The target is adenine phosphoribosyltransferase from an Elusimicrobiaceae bacterium.

Target sequence: MPAINYSLRIIKDYPTPNVQFIDINTLLAEPEFFTQVIDKMCQTVQQTLPPEVLSKTAIITPESRGFFFAAPVAYRLGLPFLPIRKKGKIPNKPYRFRITNEYDSYDMEVDEELLLSFPNFIYIDDILATGQTLASVRKAMAAKGKEILLAVHLTSVKSLQTMRDDNPELKNLPLKEIL

Starting minibinder sequence: GLSPAERAAFRAFLLRLRRRLRRVIAREGGSAARNARRLLAELEKALRLVDNGNDDDVTVVKPDPDDDDDFDIDIN

This is the structural model for those sequences.
Amino acid sequence: MPAINYSLRIIKDYPTPNVQFIDINTLLAEPEFFTQVIDKMCQTVQQTLPPEVLSKTAIITPESRGFFFAAPVAYRLGLPFLPIRKKGKIPNKPYRFRITNEYDSYDMEVDEELLLSFPNFIYIDDILATGQTLASVRKAMAAKGKEILLAVHLTSVKSLQTMRDDNPELKNLPLKEIL
Amino acid sequence: GLSPAERAAFRAFLLRLRRRLRRVIAREGGSAARNARRLLAELEKALRLVDNGNDDDVTVVKPDPDDDDDFDIDIN
Repeated sequence: MPAINYSLRIIKDYPTPNVQFIDINTLLAEPEFFTQVIDKMCQTVQQTLPPEVLSKTAIITPESRGFFFAAPVAYRLGLPFLPIRKKGKIPNKPYRFRITNEYDSYDMEVDEELLLSFPNFIYIDDILATGQTLASVRKAMAAKGKEILLAVHLTSVKSLQTMRDDNPELKNLPLKEIL
Repeated sequence: GLSPAERAAFRAFLLRLRRRLRRVIAREGGSAARNARRLLAELEKALRLVDNGNDDDVTVVKPDPDDDDDFDIDIN
């Protein structure tokens, strides 16, 4: 698949001096590049997973910015999409679990009845940093006997690659990025 | 370099991140705590650079606007 010639906007000195913020809003506002990203995510999924596996697989994504990619991919591929929501947002029998990263720990939840309907999942999100959010979701799915077969992100923080590579909680999980 | 006001704002931000990293280290185990210790070491170096007036050598990358998200600390 050809590379997409696009670089995300970096907003300097936000929210304080010497902080660089990675902004996806310009991508979302540029339909040509946004379409290319969604097309490449779809192609990556189809090239990585055989059709007989894919037909039994749903997309799972934590709120909020990952939804902007997960929903179009689910639509294009005809796959179910299960959003992971902040605590209190799932109205019926939520499966609640903890997300722990380097800076915080908090609860998220997903519809348990829908979760239990699928054996396998594809994780889609915007930016892969240390990977601890993905690791937390993977652990939560494994506790219900469910497997994440593939994680696809818009991009990654390259300087954190070694930290991801050293993480045993991400071992044997295919990680793909689009930009 | 940063003005005194800008340096104070950046330093306050780094101190907030330090408190969060220390909290995870104290309360959690596994890869999150291990990664938090590695990031804390980089953040302590960053604080020393800022305190010595070498703030041009320190950048923080913030991938998401929410304070719950991961950060990378880049030291030249």

Nothing here comes from an assay: all structures and effects on binding are a model's predictions.

Following Pro63→Phe, the binder is predicted to bind more tightly than the starting design, and this candidate becomes the current lead. The loop residue keeps its backbone hydrogen bond to target Arg65 and its packing against Ile127 and Val157, and now reaches Ile22 too. The aromatic ring probably covers this hydrophobic patch more fully than proline does.

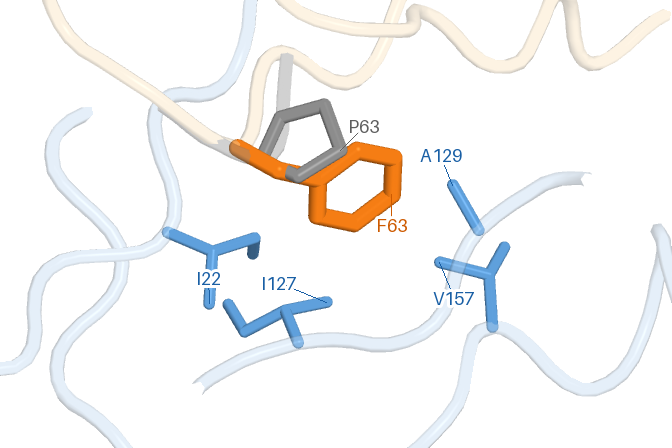
Pro63→Phe (old side chain gray, new orange) beside target Ile22, Ile127, Ala129 and Val157 (blue). The close-ups each come from a single predicted structure, whose polar contacts are dashed; the text counts only contacts that most of the models share.

The binder bearing Leu17→Gly/Leu21→Tyr is expected to engage the target far less tightly than the current lead does. Both first-helix leucines rest against target Tyr103 in the lead, with Leu21 also touching Glu102. The candidate has no reliable pose. Glycine may destabilize the helix, or tyrosine may crowd the interface.

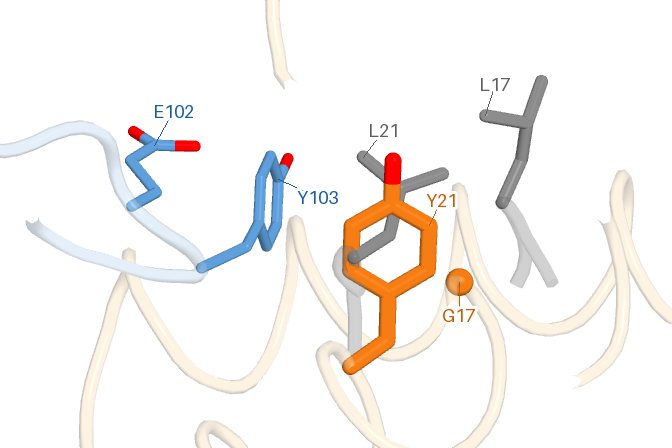
Leu17→Gly/Leu21→Tyr with target Glu102 and Tyr103.

Variant Leu2→Ser/Val60→Asp is modelled as a severely compromised binder. In the lead, Leu2 lies against target Pro17 and Asn18, while Val60, in the first strand, forms backbone hydrogen bonds with target Asn18 and Gln20. The model cannot place the variant confidently. Both substitutions remove hydrophobic side chains, and aspartate is also a poor strand former.

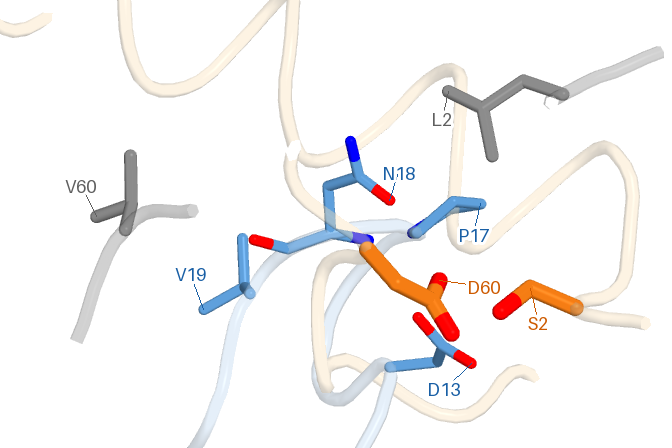
Leu2→Ser/Val60→Asp, laid onto the lead's pose, near target Asp13, Pro17, Asn18 and Val19.

With Arg23→Glu/Asp66→Pro, predicted binding is much weaker. Arg23, in the first helix, forms a salt bridge with target Asp104, and loop residue Asp66 only grazes target Lys86. Neither replacement holds a steady contact, and binder Leu17 and Pro65 lose packing. Charge reversal beside Asp104 is a plausible cause, although proline may also distort the loop.

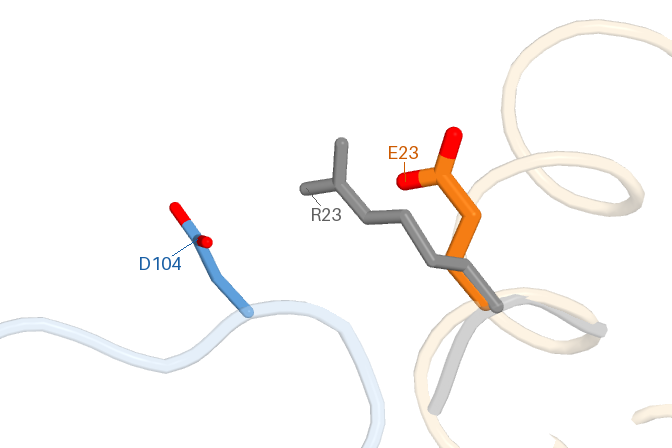
Arg23→Glu with target Asp104.

The binder bearing Ser31→Thr/Asp64→Gly is predicted to engage the target more tightly, and both substitutions are carried forward. In the second helix, serine's hydrogen bond to target Asn167 gives way to threonine packing against Gln132 and Asn167. Loop position 64 barely meets target Phe21 and Arg65 before or after, while binder Phe13 gains contact with target Pro15. The added methyl group or a more flexible loop could account for the gain.

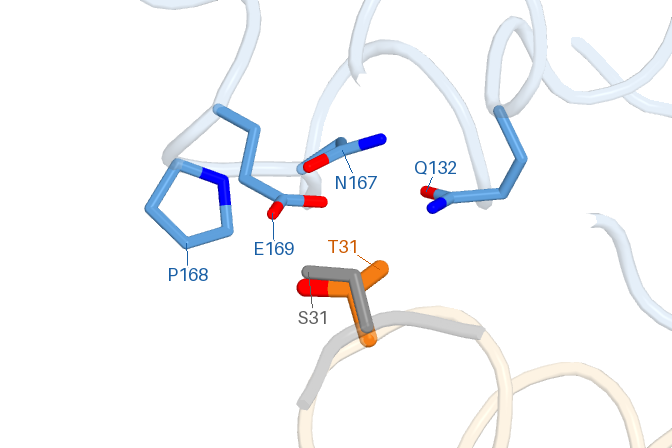
Ser31→Thr with target Gln132, Asn167, Pro168 and Glu169.

Variant Gly64→Ile behaves in the model as a weaker binder. Isoleucine adds packing against target Phe21 and a backbone hydrogen bond to Arg65, so the contacts do not explain the loss. The loop may prefer a conformation that a β-branched residue adopts less easily.

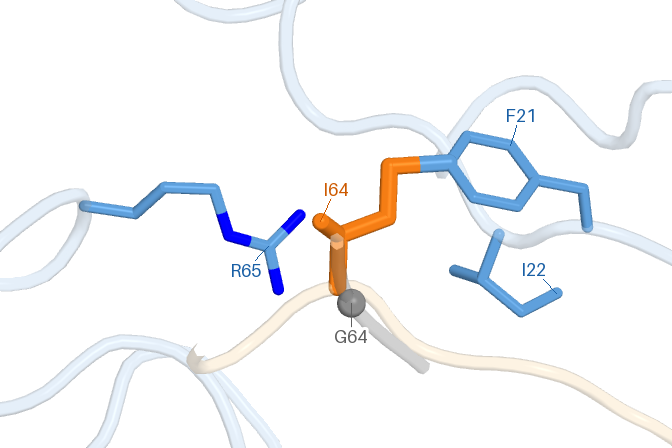
Gly64→Ile with target Phe21, Ile22 and Arg65.

Following Glu6→Gln/Leu21→His/Lys62→Leu, the binder is expected to bind about as tightly as the current lead, which stays. Gln6 keeps the first helix against target Pro17, and His21 adds a hydrogen bond to the backbone of target Glu102. Leu62 preserves the strand pairing and contact with target Phe21, exchanging Pro15 for Val19. Binder Leu17 and Leu39 lose contact with target Tyr103, so gains and losses may cancel.

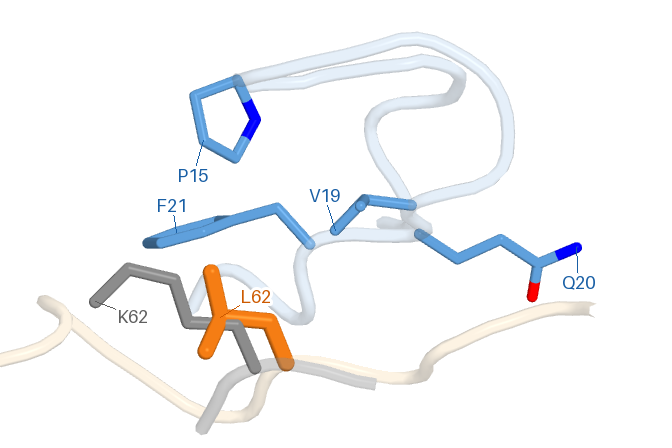
Lys62→Leu with target Pro15, Val19, Gln20 and Phe21.

The binder bearing Leu17→Met/Leu21→Ile/Lys62→His engages the target less tightly in the prediction. Met17 has no stable hold on target Tyr103, and Ile21 keeps Tyr103 but loses Glu102. His62 retains the strand pairing and target Phe21 but gives up Pro15. Thinner packing across these sites may outweigh a new hydrogen bond from binder Asn35 to target Gln132.

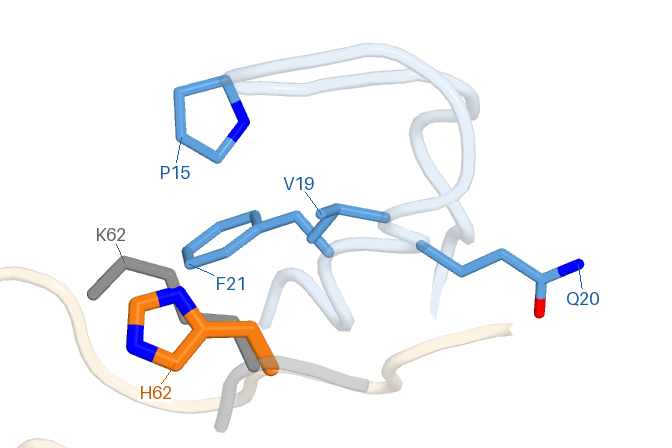
Lys62→His with target Pro15, Val19, Gln20 and Phe21.

Variant Asp55→Glu is modelled as roughly equivalent to the current lead and is not kept. This loop residue bonds to target Asn18 through its backbone in both forms, which is probably why a longer side chain matters little.

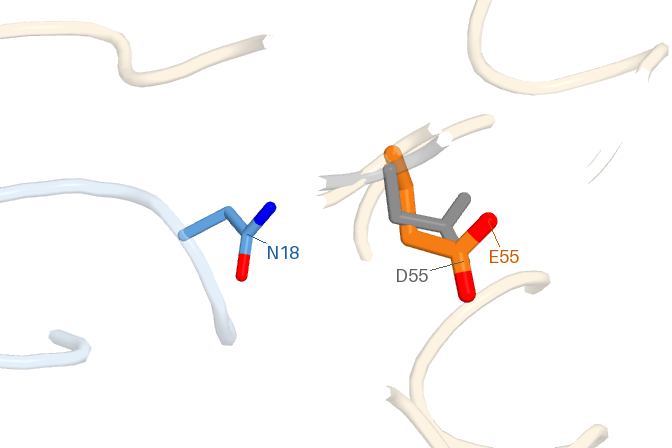
Asp55→Glu with target Asn18.

After Asp68→Ala, predicted binding is about the same, and the lead keeps aspartate. Alanine removes a negative charge from the loop near target Asp126, packs against Tyr106 and makes a backbone hydrogen bond to Asn101. Binder Phe13 and Lys62 both lose contact with target Pro15, perhaps offsetting those gains.

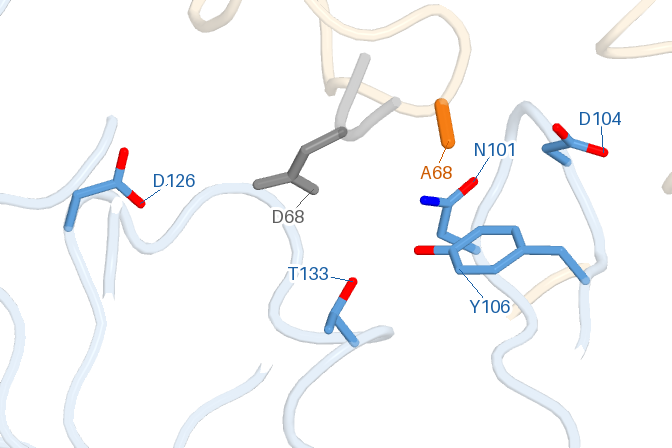
Asp68→Ala with target Asn101, Asp104, Tyr106, Asp126 and Thr133.

The binder bearing Ala9→Leu/Arg27→Lys is expected to engage the target about as tightly as the current lead does, and neither substitution is retained. Leucine turns a glancing contact into packing against target Pro17. Lys27 has no steady partner, whereas arginine sits near the like-charged target Arg98. Both first-helix positions appear peripheral.

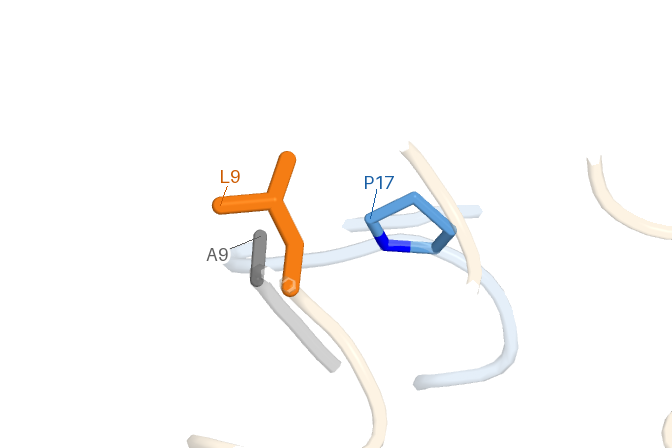
Ala9→Leu with target Pro17.

Variant Arg20→Tyr/Val60→Tyr/Asp67→Ser is computed to be a much poorer binder. In the lead, first-helix Arg20 packs against target Tyr103 and hydrogen-bonds to its backbone, Val60 pairs with the target strand, and loop residue Asp67 has no lasting contact. No dependable pose emerges for the variant. Either tyrosine might disrupt an existing anchor, but their effects cannot be separated.

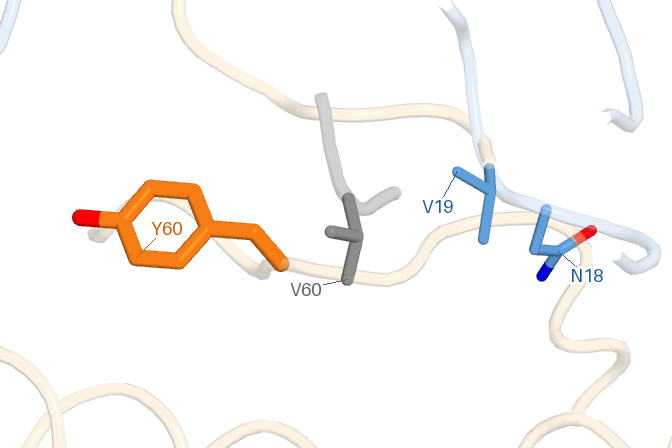
Val60→Tyr, laid onto the lead's pose, near target Asn18 and Val19.

Following Leu17→Gly/Val60→Lys/Asp72→Phe, the binder is predicted to bind far less tightly. Gly17 scarcely reaches target Tyr103, and Lys60 loses the backbone bonds to target Asn18 and Gln20. In the second strand, Phe72 trades a hydrogen bond to target Ser159 for packing against Ala129 and Val157. Binder Phe63 also loses its bond to target Arg65. The loosened strand pairing suggests that Val60 helps hold this edge in place.

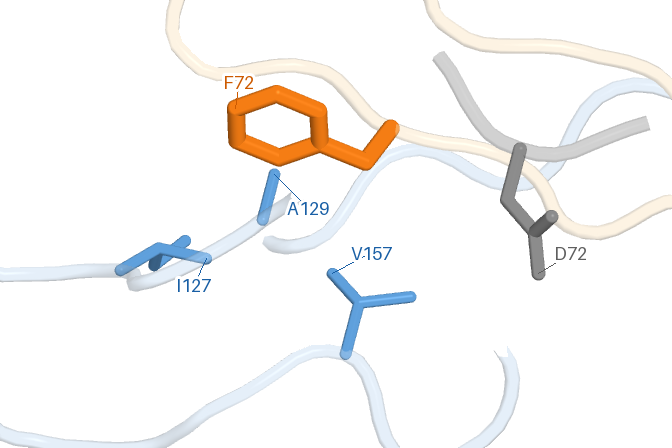
Asp72→Phe, with the old binder laid onto the new pose, near target Ile127, Ala129 and Val157.

The binder bearing Ala9→His/Gly64→Glu is modelled to engage the target less tightly than the current lead does. His9, like alanine, only brushes target Thr16 and Pro17. Glu64 forms a salt bridge with target Arg65 but also approaches the negatively charged Asp126, and binder Phe13 and Pro65 lose packing. Together with the isoleucine result, this suggests that position 64 accommodates larger side chains poorly.

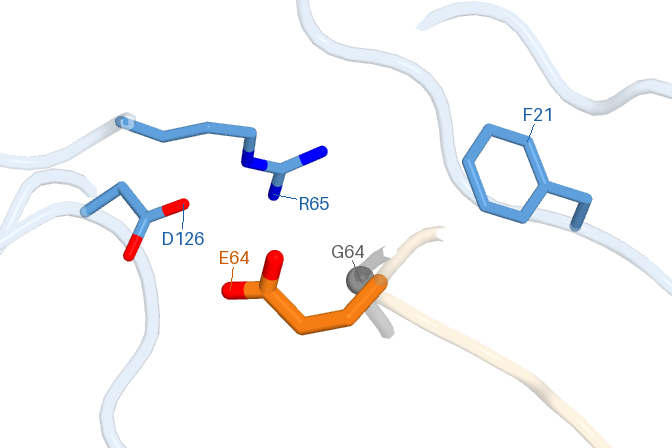
Gly64→Glu with target Phe21, Arg65 and Asp126.

Variant Glu6→Gln/Lys62→Leu/Asp70→Pro is predicted to be an improved binder and becomes the current lead. Gln6 stays against target Pro17, and Leu62 packs against target Val19 and Phe21. Pro70 removes a loop charge near target Glu102 and adds Tyr103 to the existing Ala129 contact. Nearby, binder Asp68 gains a hydrogen bond to target Tyr106 and binder Asp69 a salt bridge to target Arg65, although Leu17 and Arg20 lose packing against target Tyr103. The first two substitutions gave no net gain alongside Leu21→His, which points to proline without isolating its effect.

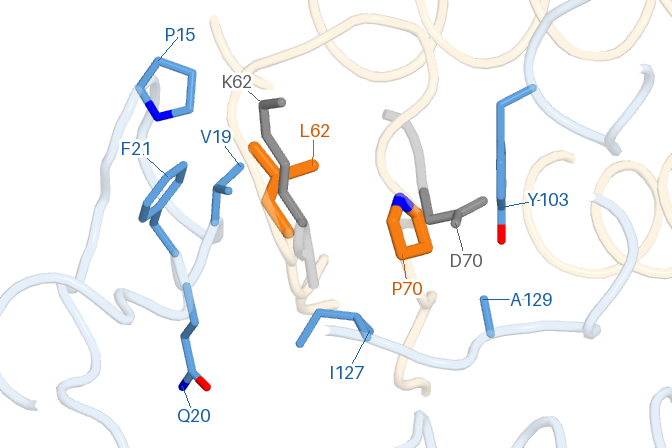
Lys62→Leu/Asp70→Pro with target Pro15, Val19, Gln20, Phe21, Tyr103, Ile127 and Ala129.

With Val58→Ile/Pro70→Arg, the binder is expected to bind less tightly, so the lead stands. Ile58, in the first strand, keeps the backbone bond to target Asn18. Arg70 forms salt bridges with target Asp125 and Asp126 and touches Ile127, but leaves Tyr103 and Ala129 and approaches the positive Arg65. Binder Asp68 also loses its hold on target Tyr106. The salt bridges probably fail to repay the disturbed loop packing.

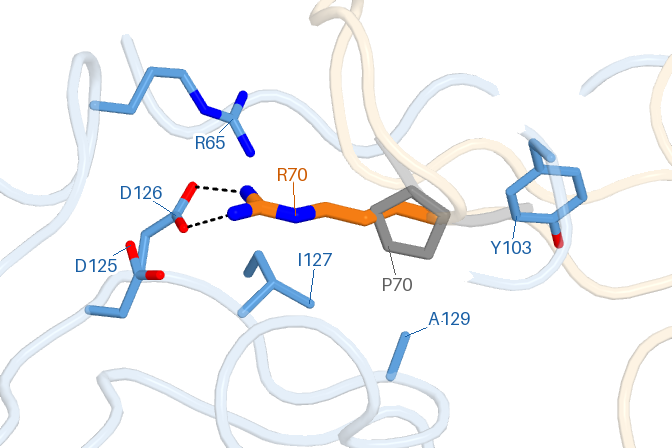
Pro70→Arg with target Arg65, Tyr103, Asp125, Asp126, Ile127 and Ala129.

The best design overall carries Glu6→Gln/Ser31→Thr/Lys62→Leu/Pro63→Phe/Asp64→Gly/Asp70→Pro. It is predicted to bind far more tightly than the starting design, with a confidently modelled interface.

Final sequence: GLSPAQRAAFRAFLLRLRRRLRRVIAREGGTAARNARRLLAELEKALRLVDNGNDDDVTVVLFGPDDDDPFDIDIN

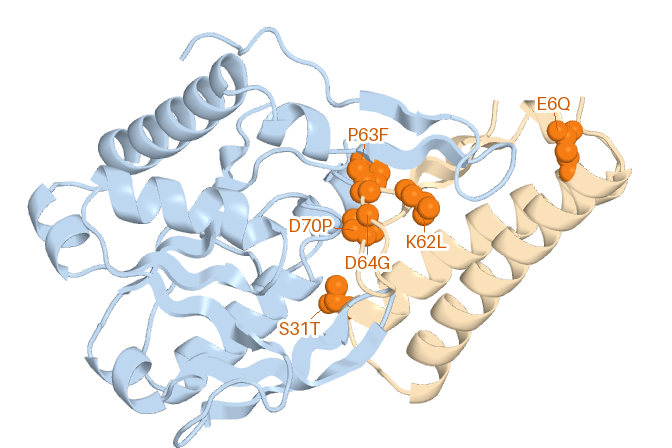
The final complex, with the target pale blue, the binder pale orange and side chains that differ from the start as orange spheres.

The predictions favor a binder that pairs backbone to backbone with target Asn18, Gln20 and Ile22 through positions 60 and 62, with valine at 60 and leucine or lysine at 62. An aromatic residue at 63, covering target Ile22, Ile127 and Val157, is the one gain traced to a single substitution. Binder Leu2, Phe10 and Phe13 supply hydrophobic cover for the target's Pro15–Val19 stretch, while Leu21, Val24, Leu39 and Phe71 gather around target Glu102 and Tyr103. In combination with other changes, the model also favors threonine at 31, glycine at 64 and proline at 70.

The changes to avoid are isoleucine at 64 and, less certainly because they come with other substitutions, glycine at 17, glutamate at 23 or 64, charged or bulky residues at 60 and arginine at 70. Compact packing and an undisturbed strand and loop appear to serve predicted binding better than added salt bridges.